A patch made largely of proline, leucine, serine and threonine is an awkward thing to grip, because it offers little charge and only short polar side chains beside its nonpolar ones. That was the problem facing a nanobody (VHH) against a BclA C-terminal domain-containing protein from Eubacteriales.

Target sequence: MSIVPVPGPTGATGPTGPIGPTGPTGTAPAPQALYAVAPAAQTPASAGSSLTFPTNQMVLGTEITHTAGSGDFILTQPGSYEVHYTVNAASSDAPTLASVQLNANGTLVPGSLATNSIATSGKPVLLANTTALTIPGTTTLTLVTNTANTTFTNGSILIHKLS

Starting nanobody: QVQLVETGGGLVQPGGSLKLSCAASGSISSLNYMGWYRQAPGKQRELVATMLSDGTTGSEDSVKGRFTISRDNAKNTVYLQMNSLKPEDTAVYYCNARKVGEGFLEYWGQGTQVTVSS

Folding the sequences together gives this model.
């Protein structure tokens, strides 16, 4: 039996070049959120008045600011934010409506309106909503009543920057 | 803008009836609160009857069973049917309408006098 010569193996391919550098380790953006609460009763003097929040229960980051006891929440940076609020509303003049909305620099935030019927004097109803907004620069956010003679209790607001 | 005009007031004997009308100059279908208030001399204005856009109605205890609020959207009119009238019902009666939500708009009529006297 004759051995048929075969061509020698092609020389080994040179080593694969080094893996390119790992991209920079991204630091997750610092969370930007503020959670304020207003458990005690408040009765704003008129429609268009802001509800006030005496307690900053949780503050993450520095881009969302609120002075305790103020109605003003300052969104200091451009971006997109989500906002969640709840509050109980009662009135001595039932049947009536209770209504709140978020204003950004005095203008309605679309989708933030909450309205409910108070059928029984002194019996509270829930007002709650979830909304999002995109701001181009520093913005003052307020939760305002659309009604006079309405007592609000157990209020809370959570503001969270998405991007 | 909405303008409200009350009619149907007058002098009536105790036990009598009146029907007040509140004609609106704009559509009331966009308004979510309709109310009748009254003010006797030397007293504060008080709520008499309420109608909410969801159909909820109510009235002050002293007029329950005697006064009924209703509306006719085709005529752009809100009514207060007042039965079994008493001298204590003597007052100026005002129609009130509100748009609550996306701000607050409130409209008042000029009032109509109701006098219940023997």
């Amino acid at each position: 039996m004759s051995i048929v010569p075969v061509p020698g193996p092609t020389g080994a391919t040179g080593p694969t070049g080094p893996i390119g550098p790992t991209g920079p380790t991204g630091t997750a953006p610092a969370p930007q959120a503020l959670y304020a609460v207003a458990p005690a009763a408040q009765t704003p003097a008129s429609a268009g008045s802001s509800l006030t929040f005496p307690t900053n229960q949780m503050v993450l980051g520095t881009e969302i600011t609120h002075t305790a006891g103020s109605g003003d929440f300052i969104l200091t940076q451009p971006g997109s934010y989500e906002v969640h609020y709840t509050v109980n509303a009662a009135s001595s003049d039932a049947p009536t409506l209770a209504s709140v909305q978020l204003n950004a620099n005095g203008t309605l935030v679309p989708g933030s309106l909450a309205t409910n019927s108070i059928a029984t004097s002194g019996k509270p109803v829930l007002l709650a909503n979830t909304t999002a907004l995109t701001i181009p620069g520093t913005t003052t956010l307020t939760l305002v009543t659309n009604t006079a003679n309405t007592t609000f209790t157990n209020g809370s607001i959570l503001i969270h920057k998405l991007s | 803008q909405v303008q409200l005009v009350e009619t149907g007031g007058g002098l009536v004997q105790p036990g009598g009836s009146l029907k007040l009308s509140c004609a609106a100059s704009g559509s009331i279908s966009s308004l979510n609160y309709m109310g009748w208030y009254r003010q006797a001399p030397g007293k504060q204005r008080e709520l008499v009857a309420t109608m909410l856009s969801d159909g909820t109605t109510g009235s002050e205890d002293s007029v329950k069973g005697r006064f009924t609020i209703s509306r006719d959207n085709a005529k752009n009119t809100v009514y207060l049917q007042m039965n079994s009238l008493k001298p204590e019902d003597t007052a100026v009666y005002y129609c009130n309408a509100r748009k609550v939500g996306e701000g607050f708009l409130e409209y008042w009529g000029q009032g109509t006098q109701v006098t219940v006297s023997s």

The structures and the direction of every binding change were computed, and none was confirmed by measurement. Numbering is sequential along each chain rather than by an antibody scheme. Each step edited the parent sequence, meaning the best nanobody up to that point.

Step 1 was G103T in CDR3, where the glycine backbone hydrogen-bonded to target Q101 and N146. The variant was far less likely to bind, by the model. It could not be placed reliably on the target, perhaps because a branched side chain did not fit the space or backbone shape that glycine allowed.

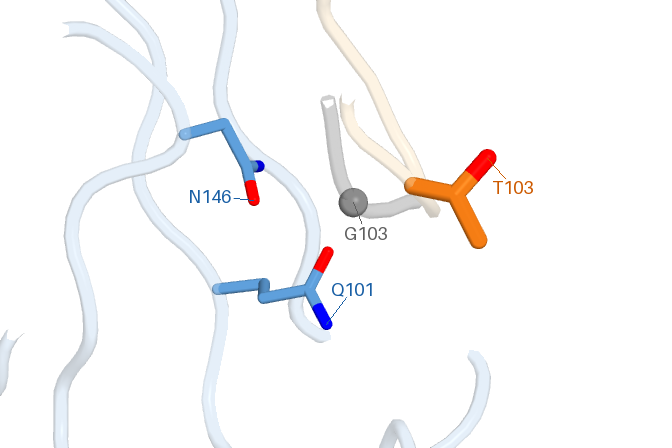
G103T laid onto the parent pose near target Q101 and N146, with the old residue gray, the new one orange and target residues blue. Dashes in these pictures mark polar contacts in a single prediction; the discussion ignores those that don't recur across predictions.

Step 2 combined N32W+Y33L+F104V. In CDR1, N32 rested on target L97 and Y33 grazed P95, T96 and L97, while F104 in CDR3 lay against target A47 and N146. The combination scored below the parent sequence. The pose shifted: W32 reached target L97 and T115, L33 met T96 and L97, and V104 kept only N146. Binder L52 also lost target L97, and binder D54 its hydrogen bond to S117. The losses may have outweighed the gains, but no single edit could be blamed.

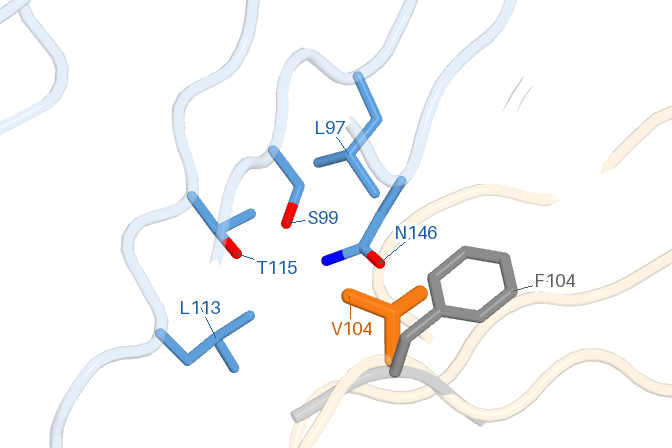
F104V, with the old binder laid onto the new pose, near target L97, S99, L113, T115 and N146.

Step 3, Y33F, removed the hydroxyl from the tyrosine that skimmed target P95, T96 and L97. This was predicted to be very harmful. F33 settled on target T96 and binder T50 gained a hydrogen bond to the P95 backbone, but the bonds to target S117 and Q101 disappeared, as did binder L52's contact with P95. The cost seemed to come from this wider rearrangement.

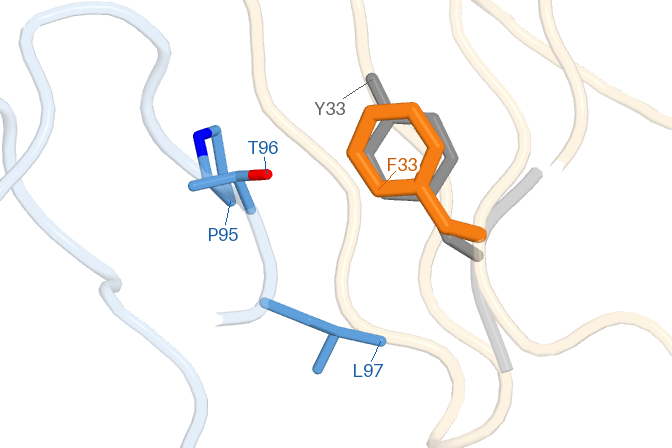
Y33F beside target P95, T96 and L97.

In step 4, D54A replaced the CDR2 aspartate that hydrogen-bonded to target S117. The result was a much poorer predicted binder. Alanine made no lasting contact, binder L52 and T56 came off target P95, and binder E102 lost its backbone bond to Q101. Losing a polar group here may have unsettled the loop.

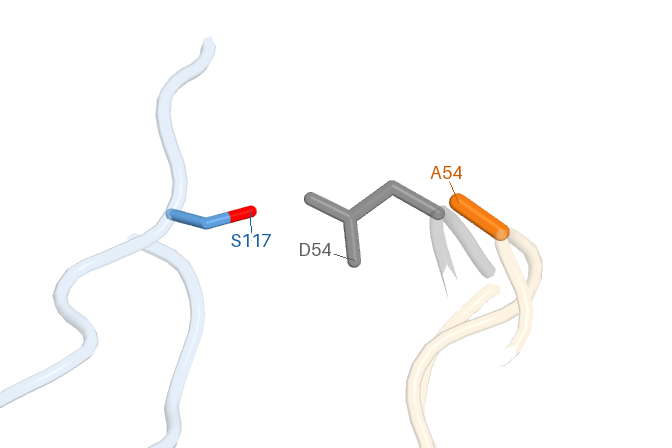
D54A beside target S117.

Step 5 was L52Q, at a CDR2 leucine nestled against target P95, T96, L97 and S117. It scored far below the parent sequence. No dependable pose emerged, and a polar amide was probably a poor substitute for hydrocarbon against proline and leucine.

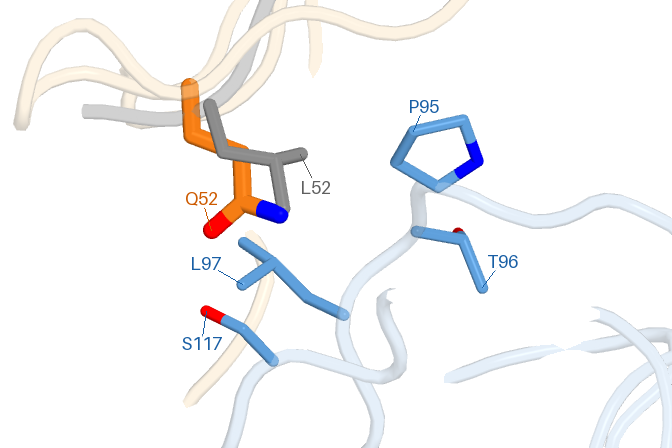
L52Q laid onto the parent pose, with target P95, T96, L97 and S117.

Step 6, D54S, returned to the aspartate bonded to target S117. The edit was predicted to be harmless, though it brought no gain and was not kept. Serine had no lasting target contact either, so that bond alone could not explain the alanine result. A small polar residue may have been enough to support the loop.

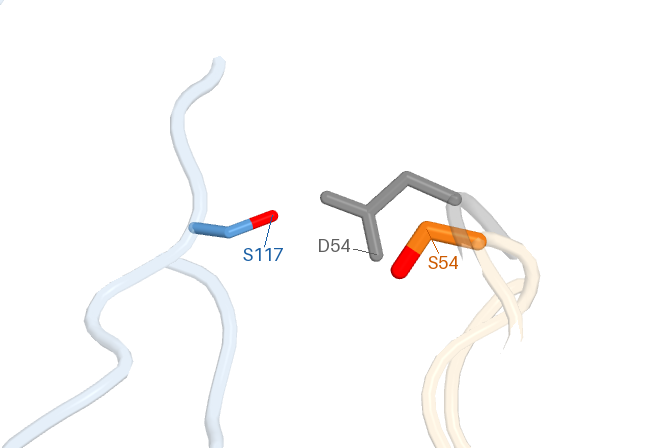
D54S beside target S117.

Step 7 made T56I in CDR2, where threonine leaned on target P95. The variant was predicted to bind more tightly and became the parent sequence. Isoleucine kept P95 and also reached target A119, plausibly burying more nonpolar surface.

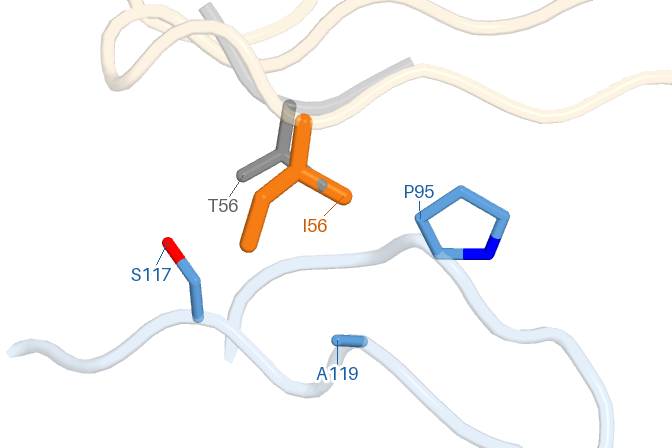
T56I with target P95, S117 and A119.

Step 8 was I56T+T57S+R98M. I56 had covered target P95 and A119, T57 only brushed P95, and R98 in CDR3 had no stable partner on the target. The trio scored above the parent sequence and was carried forward, undoing the previous edit. T56 retained just P95, S57 stayed marginal, and M98 pressed against target L97.

The pose also moved. Binder Y33 took over from N32 on target L97, framework L47 met target D93, and binder T50 hydrogen-bonded to the P95 backbone, while binder L52 and D54 let go of S117. Replacing a charge with a flexible nonpolar chain near L97 was a plausible contributor, but this step did not isolate it.

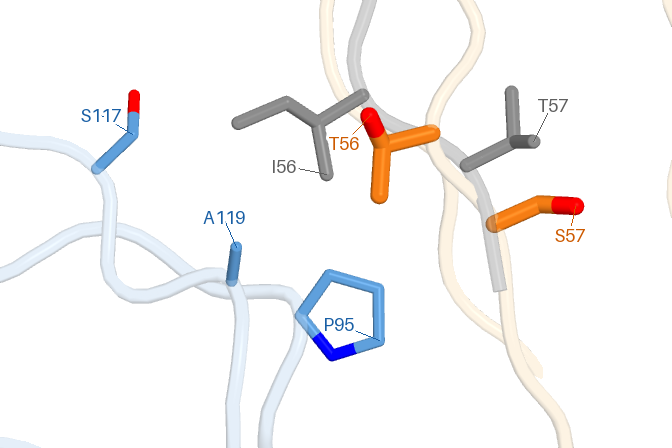
I56T+T57S with target P95, S117 and A119.

Step 9, V100M, lengthened a CDR3 valine that by then sat on target T115. Binding was predicted to be weaker. Methionine touched the same residue, so the contacts did not explain the drop, although a more flexible chain with no new partner could carry a cost.

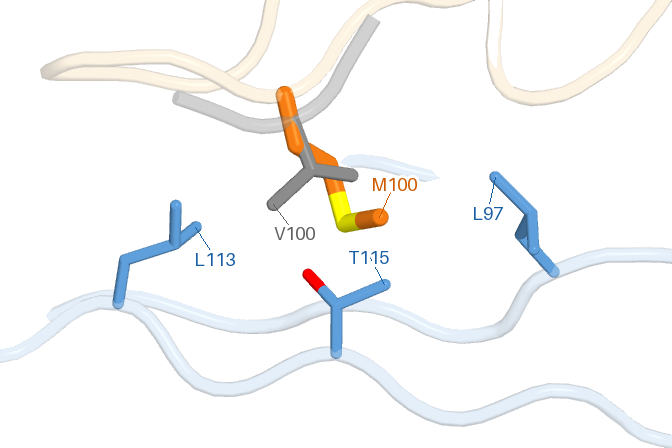
V100M with target L97, L113 and T115.

Step 10 applied M98N to the methionine lying on target L97. It scored about level with the parent sequence, which stayed unchanged. Asparagine hardly reached L97, but binder F104 moved onto that leucine and may have compensated.

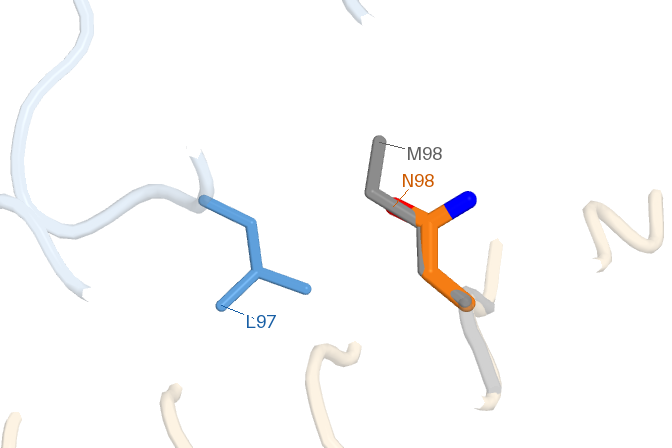
M98N beside target L97.

In step 11, Y33M replaced the tyrosine then resting on target T96 and L97. This gave a better predicted binder, and the edit was kept. M33 contacted L97, and binder F104 joined it there. A slimmer, flexible side chain may have let the nonpolar groups close around the leucine in a way that an aromatic ring at position 33 did not.

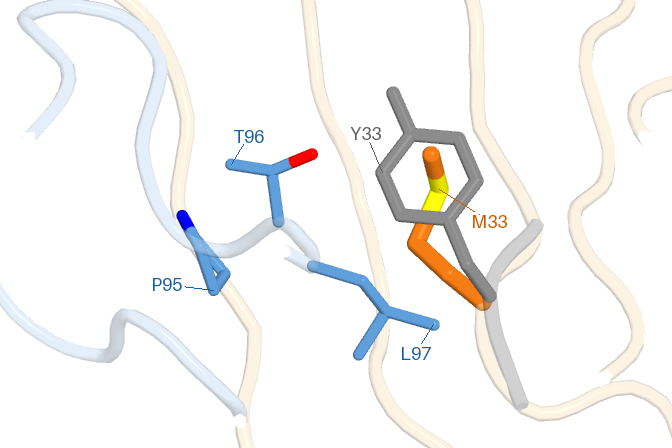
Y33M with target P95, T96 and L97.

Step 12 repeated M98N in the new parent sequence, where M98 still touched target L97. This time the edit was predicted to be harmful. Asparagine again fell short of a firm contact, and binder F104, already on L97, presumably had no further compensation to offer. The same edit could therefore be neutral or costly depending on its neighbors.

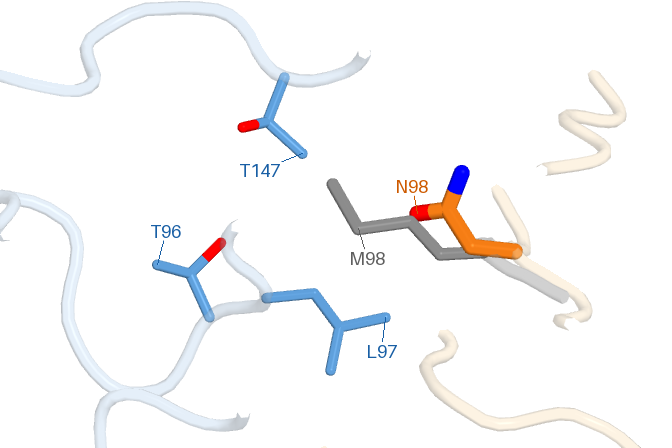
M98N with target T96, L97 and T147.

Step 13 introduced L52K+T56K+G103K. L52 had lain against target P95 and T96, T56 against P95, and G103 only lightly near L108 and L113. By the model, the variant was much less likely to bind. K52 merely grazed target S117, K56 lost contact and K103 remained peripheral, although binder M33 picked up P95. Trading the packing around the proline for charged chains was a likely cause, but the three effects could not be separated.

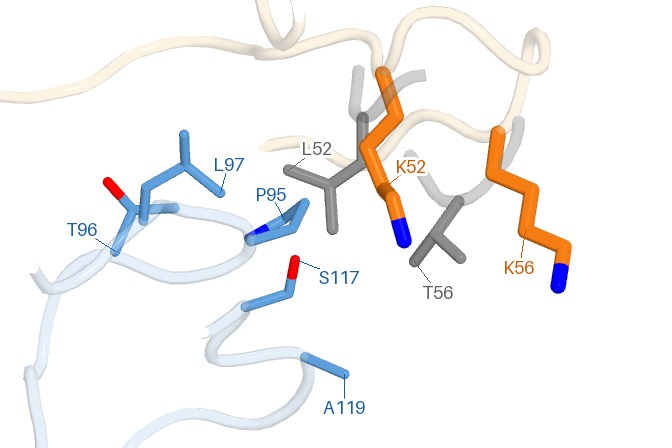
L52K+T56K with target P95, T96, L97, S117 and A119.

Step 14 was S57I, at a serine on the fringe of target P95. Predicted binding was essentially unchanged, and serine stayed. Isoleucine made the same glancing contact, suggesting that its extra hydrocarbon found little to cover.

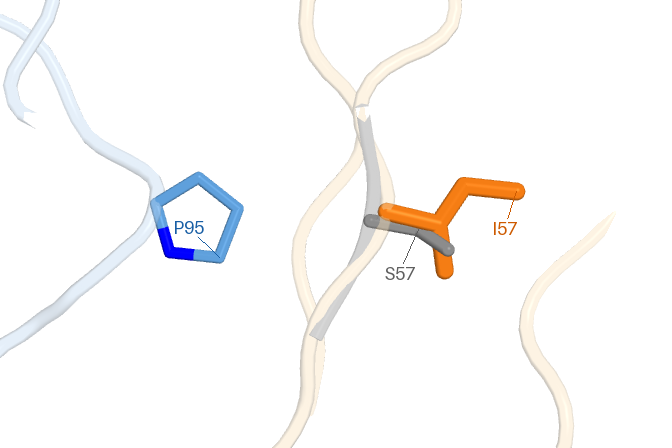
S57I beside target P95.

Step 15 combined S57R+G58L+E102D. The first two positions scarcely touched target P95, and E102 was similarly loose against target L108 and L113. The set scored far below the parent sequence. L58 gained a real contact with P95, while R57 and D102 stayed marginal. These contacts did not account for the loss, though replacing the glycine might have crowded the site.

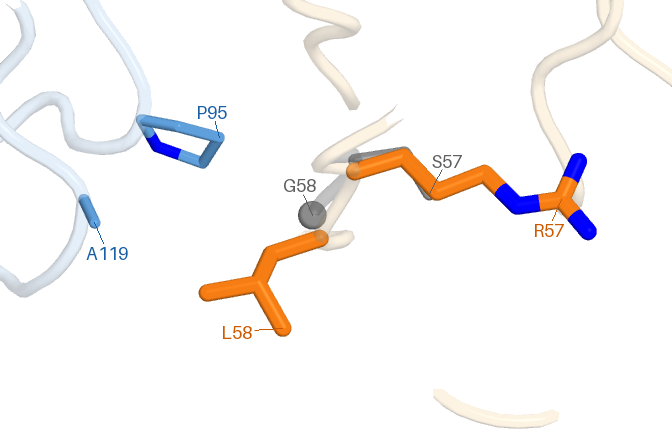
S57R+G58L with target P95 and A119.

Step 16, L52I, changed the branching of the leucine on target P95 and T96. It was predicted to be harmless but no better, so leucine remained. Isoleucine kept both contacts and added target L97. Together with the glutamine result, this suggested that nonpolar character mattered more here than exact shape.

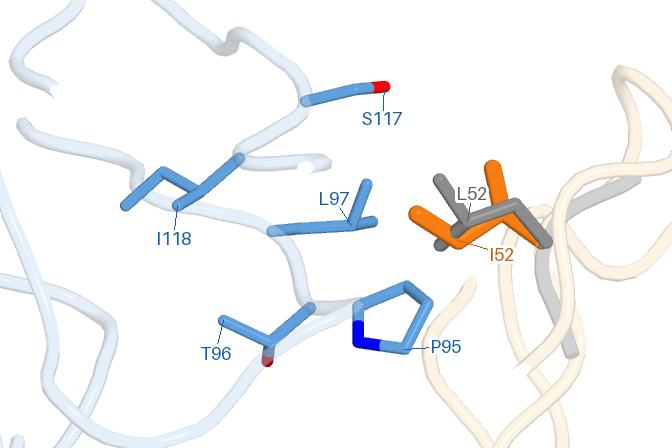
L52I with target P95, T96, L97, S117 and I118.

The best design overall came from step 11 and carried Y33M+T57S+R98M. It was a far better predicted binder than the starting nanobody, with a confidently modelled interface.

Final sequence: QVQLVETGGGLVQPGGSLKLSCAASGSISSLNMMGWYRQAPGKQRELVATMLSDGTSGSEDSVKGRFTISRDNAKNTVYLQMNSLKPEDTAVYYCNAMKVGEGFLEYWGQGTQVTVSS

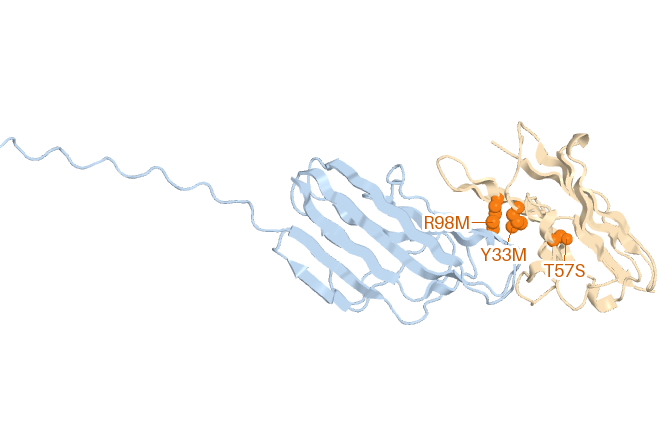
The final complex, with the target pale blue, the binder pale orange and side chains that differ from the start shown as orange spheres.

What the predictions favored was nonpolar packing around two target residues, L97 and P95. For L97, that meant flexible methionines at binder positions 33 and 98, along with the ring of F104, which also covered target S99, N146 and T147. For P95, it meant leucine or isoleucine at binder position 52, threonine at 56 (or isoleucine, which helped in the earlier pose), and T50 bonding to the proline's backbone. Binder L47 on target D93 and a compact V100 on target T115 completed the interface.

Binder position 57 tolerated serine or isoleucine, and in the starting pose position 54 accepted aspartate or serine but not alanine. The predictions argued against polar or charged residues at 52, phenylalanine at 33, methionine at 100, asparagine at 98 once M33 was present, and replacing G103. Replacing G58 also looked risky, although it was only tried alongside other edits.